# Nanobody mutations at the CutA interface

The starting design was a nanobody that sat with its CDR2 and CDR3 against a loop and neighbouring strands of CutA, the divalent-cation tolerance protein of Archaeoglobus fulgidus. All structures and binding outcomes here were computed predictions, not measurements.

Target: MHNFIYITAPSLEEAERIAKRLLEKKLAACVNIFPIKSFFWWEGKIEAATEFAMIVKTRSEKFAEVRDEVKAMHSYTTPCICAIPIERGLKEFLDWIDETVE

Starting nanobody: EVQLVESGGGLVKPGGSLRLSCAASGRTISKYTLAWFRQAPGKEREFVSAITANGNTFYADSVKGRFTISRDNAKNSLYLQMNSLRAEDTAVYYCAADGHPRRGLEEEYFDYWGQGTLVTVSS

This is the structural model for those sequences.
Amino acid sequence: MHNFIYITAPSLEEAERIAKRLLEKKLAACVNIFPIKSFFWWEGKIEAATEFAMIVKTRSEKFAEVRDEVKAMHSYTTPCICAIPIERGLKEFLDWIDETVE
Amino acid sequence: EVQLVESGGGLVKPGGSLRLSCAASGRTISKYTLAWFRQAPGKEREFVSAITANGNTFYADSVKGRFTISRDNAKNSLYLQMNSLRAEDTAVYYCAADGHPRRGLEEEYFDYWGQGTLVTVSS
Repeated sequence: MHNFIYITAPSLEEAERIAKRLLEKKLAACVNIFPIKSFFWWEGKIEAATEFAMIVKTRSEKFAEVRDEVKAMHSYTTPCICAIPIERGLKEFLDWIDETVE
Repeated sequence: EVQLVESGGGLVKPGGSLRLSCAASGRTISKYTLAWFRQAPGKEREFVSAITANGNTFYADSVKGRFTISRDNAKNSLYLQMNSLRAEDTAVYYCAADGHPRRGLEEEYFDYWGQGTLVTVSS
């Protein structure tokens, strides 16, 4: 019934802008943002970048709305937007998500 | 390879309008993020506007509400409609392109650049 949604962004400013939009629309109860170092293939070479990862705490049925909102704001052409199911969680925390997300 | 050629620059009075064009050749740019940057004399080059392959648009605060970026993938072209021009908009305007699926809009991420077109806003 609940997901983390993992999203990456090119900067703290963009990650914060996306997080605030999701919270304002009640699509998320909480968003964690933290810096990451990324390595990935591009045109036959391994590139490195500093990015910001986001963990969005929400209900499982909100994935499509979160995905669409994030795509509409994101400066990447093909951003990482992936659902990670919460198999088990503290009941009071999960209940809080249900009360907060519309 | 992508080659970019800007056009449409010129002299215009304050409050006037110009439309800049950027023609791309060598590859179809439909999957590219396209951007306009500008450089005024004695200043560093700065971001003006971008449009992603998905159609999302981004603007510097100084141009919001006055400039409109657009793309025409069938003509392999990028445009910048500039309205309500001010003296502060005087600069060489550069078209830039990035085909990477996960790069932001920082200047260093754009692999392809045009030679620039001069816009002068003066009485």

Numbering is sequential along each chain, not by an antibody scheme. The binder's CDR2 lay along target Lys71 to Thr77, while CDR3 paired with the backbone of target Thr77 and Thr78 and reached strand residues Phe40, Trp42 and Glu47. Each variant mutated the baseline, the best nanobody so far, and was compared with it.

1. Asparagine 56 was changed to glutamine and histidine 100 to valine. Asn56 had hydrogen-bonded to the backbone of target Lys71, Ala72 and His74; His100 had touched target Phe40 and Trp42 and bonded to Glu47. The variant was predicted to bind far worse and was dropped. It had no reliable placement. Glutamine may have been too long for the backbone site, though neither mutation was tested alone.

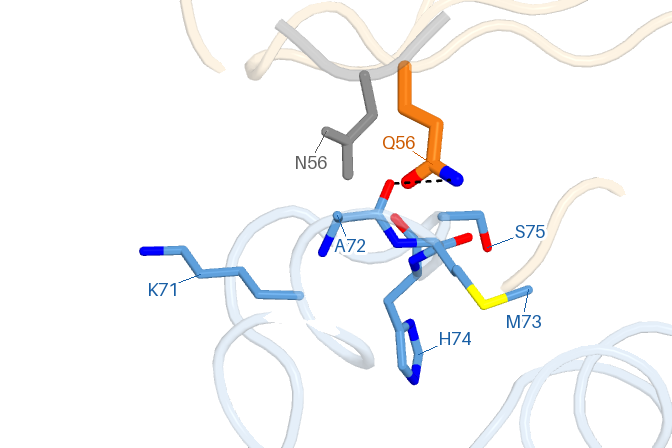
Asparagine 56 (gray, old) to glutamine (orange, new), with target Lys71 through Ser75 in blue. Only one of the repeated predictions is pictured each time, with dashes for its possible hydrogen bonds; the text follows the consensus of the predictions, so the two can differ.

2. Arginine 102, which lay against target Tyr76 and Thr78 and bonded to the latter's backbone, was mutated to phenylalanine. Predicted binding was essentially unchanged, and the baseline stayed. The ring touched only Thr78, where its packing perhaps offset the lost contacts.

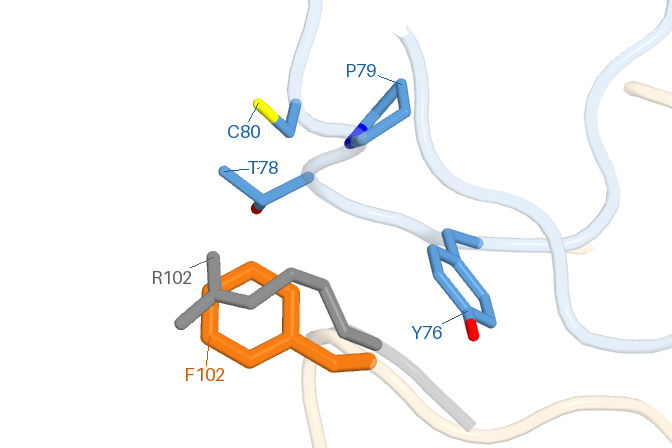
Arginine 102 to phenylalanine, beside target Tyr76 and Thr78.

3. Threonine 52, resting against target Ser75, was changed to asparagine. The predicted effect was positive, and this became the baseline. Asn52 hydrogen-bonded to the backbone of target His74 and Ser75, probably because its amide reached farther than threonine's hydroxyl.

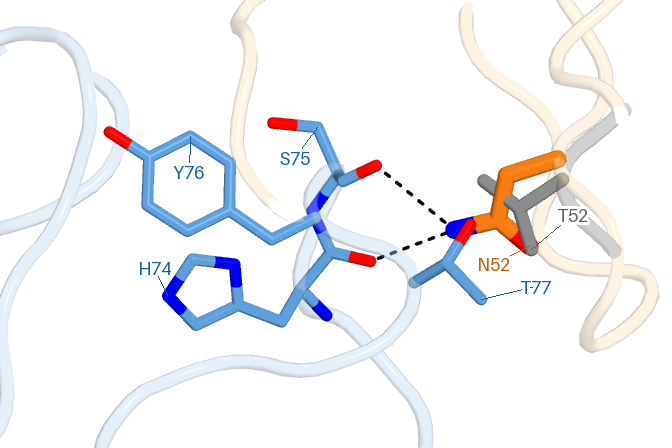
Threonine 52 to asparagine, with target His74 through Thr77.

4. Glycine 99 went to proline and histidine 100 to asparagine. Gly99 had grazed target Trp42, while His100 had contacted both Phe40 and Trp42. The pair was expected to enhance affinity and was kept. Both new residues met Trp42; binder Asn54 and Pro101 settled against target Thr77, while binder Arg102 left target Tyr76. Proline may have stiffened CDR3 favorably, but the mutations' contributions could not be separated.

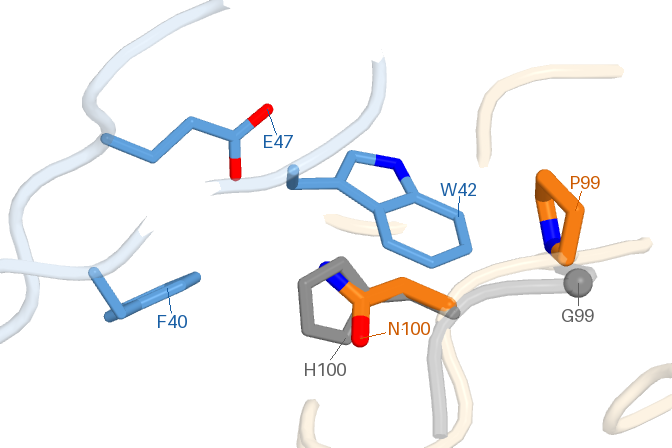
Glycine 99 to proline and histidine 100 to asparagine, near target Phe40, Trp42 and Glu47.

5. Threonine 33 in CDR1 was changed to valine and alanine 53 in CDR2 to asparagine. Both had lightly brushed target Thr77, and Thr33 also Ser75. By the model, the variant was far less likely to bind, and it was discarded. No dependable complex emerged. Such faint contacts did not explain the result, although a bulkier residue 53 might have crowded CDR2.

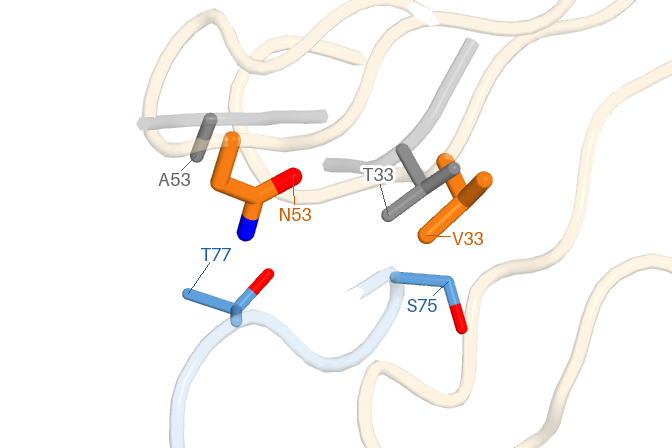
Threonine 33 to valine and alanine 53 to asparagine, near target Ser75 and Thr77.

6. In CDR3, arginine 103 was mutated to valine and leucine 105 to tyrosine. Arg103 had formed a salt bridge with target Glu47, and Leu105 had leaned on target Ser75. The predicted effect was negative, so neither was retained. Val103 met target Phe40, Tyr105 stayed on Ser75, and binder Asp111 came near target Glu43. Losing a charge pair while bringing like charges together plausibly hurt.

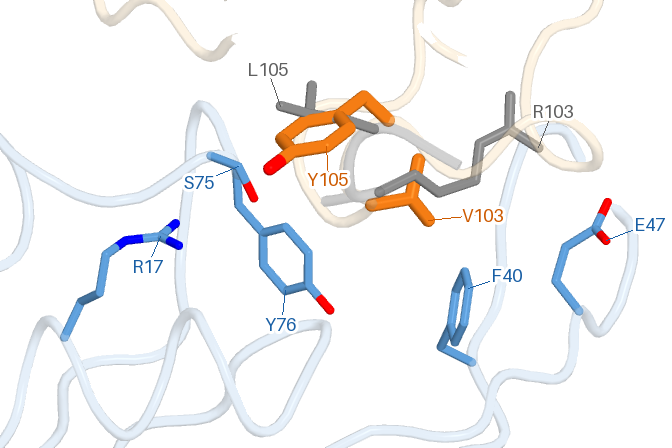
Arginine 103 to valine and leucine 105 to tyrosine, with target Phe40, Glu47 and Ser75.

7. Tyrosine 109, a CDR3 residue without persistent target contact, was changed to asparagine. This variant was predicted to bind better and became the baseline. Asn109 made no lasting contact either, so the interface offered no explanation.

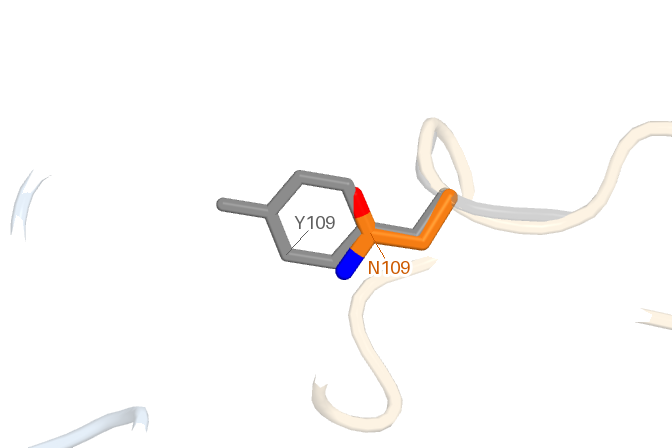
Tyrosine 109 to asparagine, with no target residue close enough to show.

8. Tyrosine 32 went to phenylalanine, and arginine 102 to phenylalanine. Tyr32, in CDR1, had no stable target contact; Arg102 had touched target Thr78 and bonded to its backbone. The predicted effect was slightly positive, and both were carried forward. Phe32 remained off the interface, while Phe102 nestled against target Phe40, Trp42 and Thr78, and binder Pro99 lost its packing with Trp42. The intervening CDR3 mutations may have let the ring reach aromatics it missed in variant 2, though Phe32 could also have contributed.

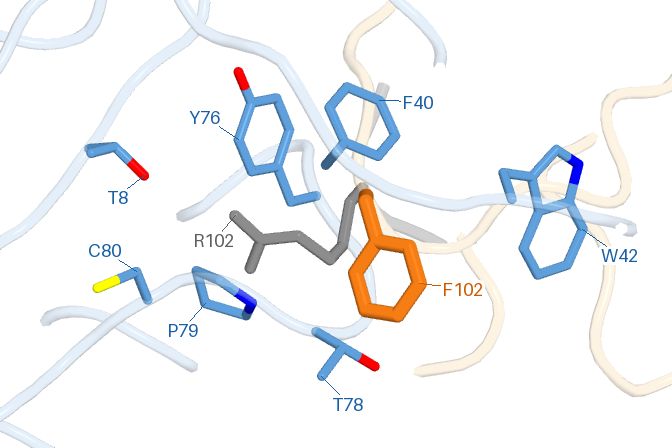
Arginine 102 to phenylalanine, among target Phe40, Trp42, Tyr76 and Thr78.

9. Asparagine 52 was returned to threonine and phenylalanine 102 to arginine. Asn52 had bonded to the backbone of target His74 and Ser75, and Phe102 had covered target Phe40, Trp42 and Thr78. The combination was expected to reduce affinity sharply and was rejected. Thr52 merely rested on Ser75; Arg102 kept Thr78 and bonded to the backbone of target Trp41. That bond apparently could not replace the lost amide bonds and aromatic packing.

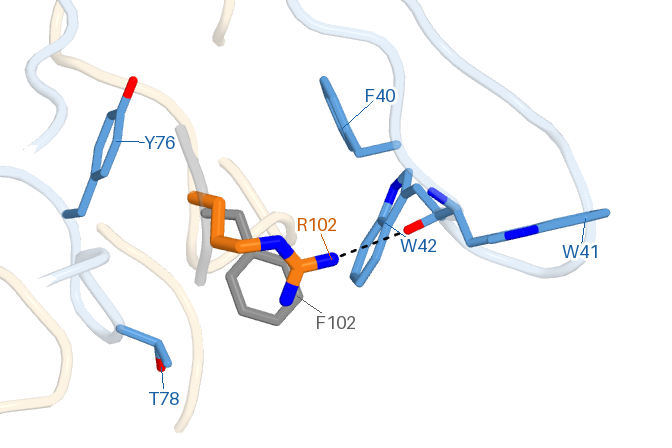
Phenylalanine 102 to arginine, with target Phe40, Trp41, Trp42 and Thr78.

10. Asparagine 52 was changed to threonine and phenylalanine 102 to leucine, starting from the same backbone bonds and ring contacts. Binding was predicted to be far worse, and the baseline stood. Thr52 touched only target Ser75, and Leu102 only target Thr78. Binder Thr33 gained a hydrogen bond to target Thr77 and binder Pro101 pressed against Thr78, seemingly too little compensation.

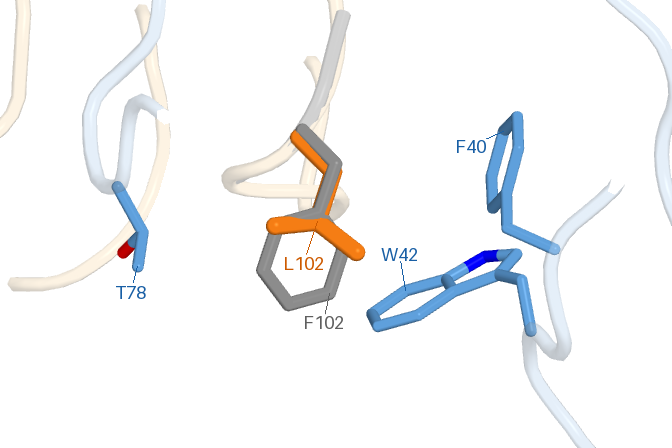
Phenylalanine 102 to leucine, beside target Phe40, Trp42 and Thr78.

11. Phenylalanine 102, seated against target Phe40, Trp42 and Thr78, was mutated to isoleucine alone. The model made this variant less likely to bind, and it was set aside. Ile102 held Phe40 and Thr78 but lost Trp42, although binder Pro99 regained that tryptophan and binder Arg103 formed a salt bridge with target Glu47. A flat ring probably spanned this patch better than a branched chain.

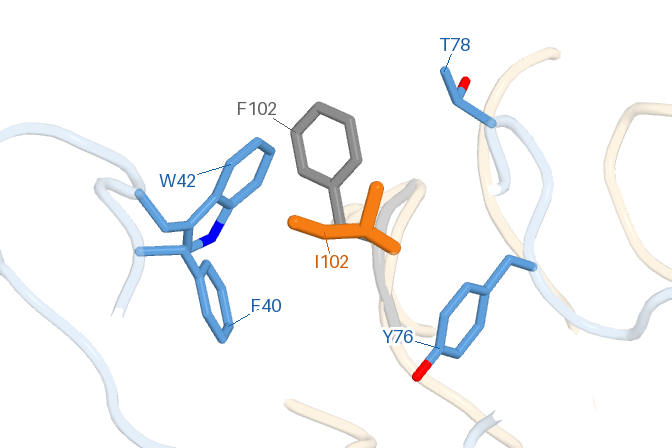
Phenylalanine 102 to isoleucine, near target Phe40, Trp42 and Thr78.

12. Phenylalanine 58 in CDR2, lying across target Met73, His74 and Ser75, was changed to histidine. The predicted effect was strongly negative, and phenylalanine stayed. His58 kept only Ser75. Elsewhere, binder Asn52, Pro101 and Arg103 gained contacts with target Tyr76, Thr78 and Glu47, respectively. The smaller, more polar ring likely covered the helix end and adjoining loop poorly.

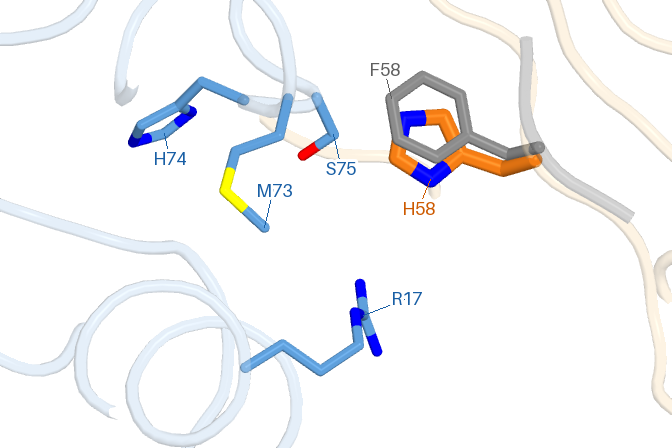
Phenylalanine 58 to histidine, with target Met73, His74 and Ser75.

13. Asparagine 56 went to glutamate and asparagine 100 to isoleucine. Asn56 had bonded to the backbone of target Lys71, Ala72 and His74, and Asn100 had rested on target Trp42. The variant was predicted to bind far worse and was not kept. Its position on the target was uncertain. Glutamate cannot donate hydrogen bonds to the carbonyls exposed at a helix end and, like glutamine, may have been too long. However, both variants at position 56 also put a branched hydrophobe at 100.

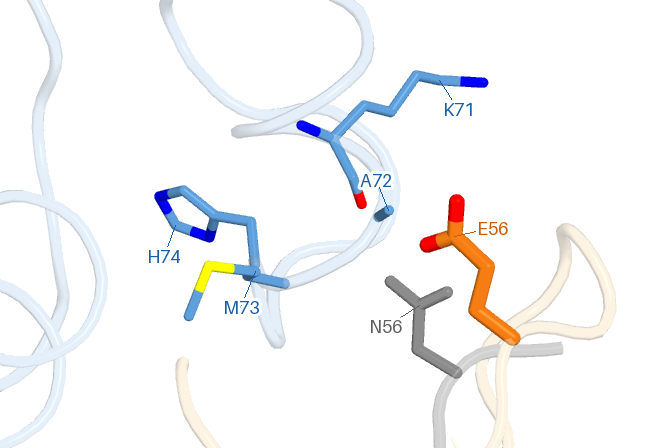
Asparagine 56 to glutamate, beside target Lys71 through His74.

14. Asparagine 54 was mutated to serine and proline 101 to asparagine. Asn54 had touched target Thr77 and bonded to its backbone; Pro101 had lain against target Trp42 and Thr77, pairing backbone to backbone with Thr77 and Thr78. A large reduction in affinity was expected, and the baseline remained. No trustworthy binding arrangement was found. Serine may have been too short, or removing proline may have loosened the backbone pairing.

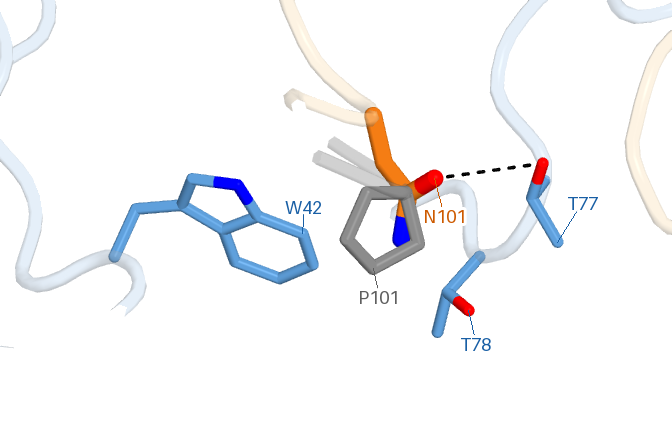
Proline 101 to asparagine, with target Trp42, Thr77 and Thr78.

The best design was variant 8, predicted to bind far better than the start. It carried tyrosine 32 to phenylalanine, threonine 52 to asparagine, glycine 99 to proline, histidine 100 to asparagine, arginine 102 to phenylalanine and tyrosine 109 to asparagine, and its interface was modelled with confidence.

Final nanobody: EVQLVESGGGLVKPGGSLRLSCAASGRTISKFTLAWFRQAPGKEREFVSAINANGNTFYADSVKGRFTISRDNAKNSLYLQMNSLRAEDTAVYYCAADPNPFRGLEEENFDYWGQGTLVTVSS

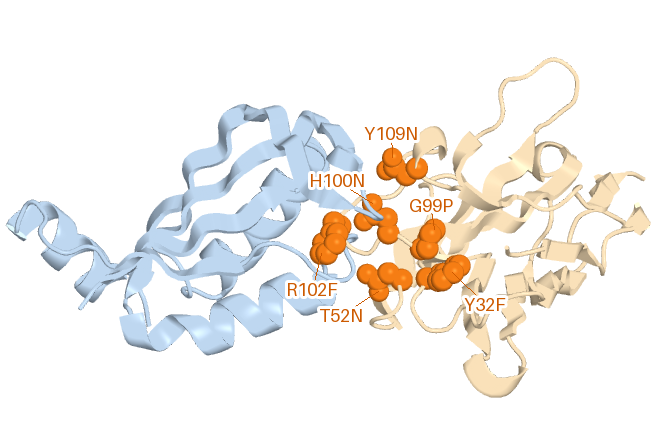
The final complex, with the target pale blue, the binder pale orange and side chains differing from the start as orange spheres.

The predictions favored a binder that met exposed target backbone, from Lys71 to Thr77, with short amides: asparagines at 52, 54 and 56. They also favored phenylalanine at binder 58, over target Met73 to Ser75, and at binder 102, against target Phe40, Trp42 and Thr78. Binder Pro99, Asn100 and Pro101 formed the preferred CDR3 segment beside Trp42, with Pro101 supplying backbone pairing, while binder Leu105 covered target Ser75. Single mutations supported the choices at 52, 58 and 102, and the noncontacting Asn109; the others rested on paired changes. The predictions argued against threonine at 52, histidine at 58 and aliphatic replacements for Phe102, and, less conclusively, against longer side chains at 56, branched hydrophobes at 100, or giving up Asn54 and Pro101.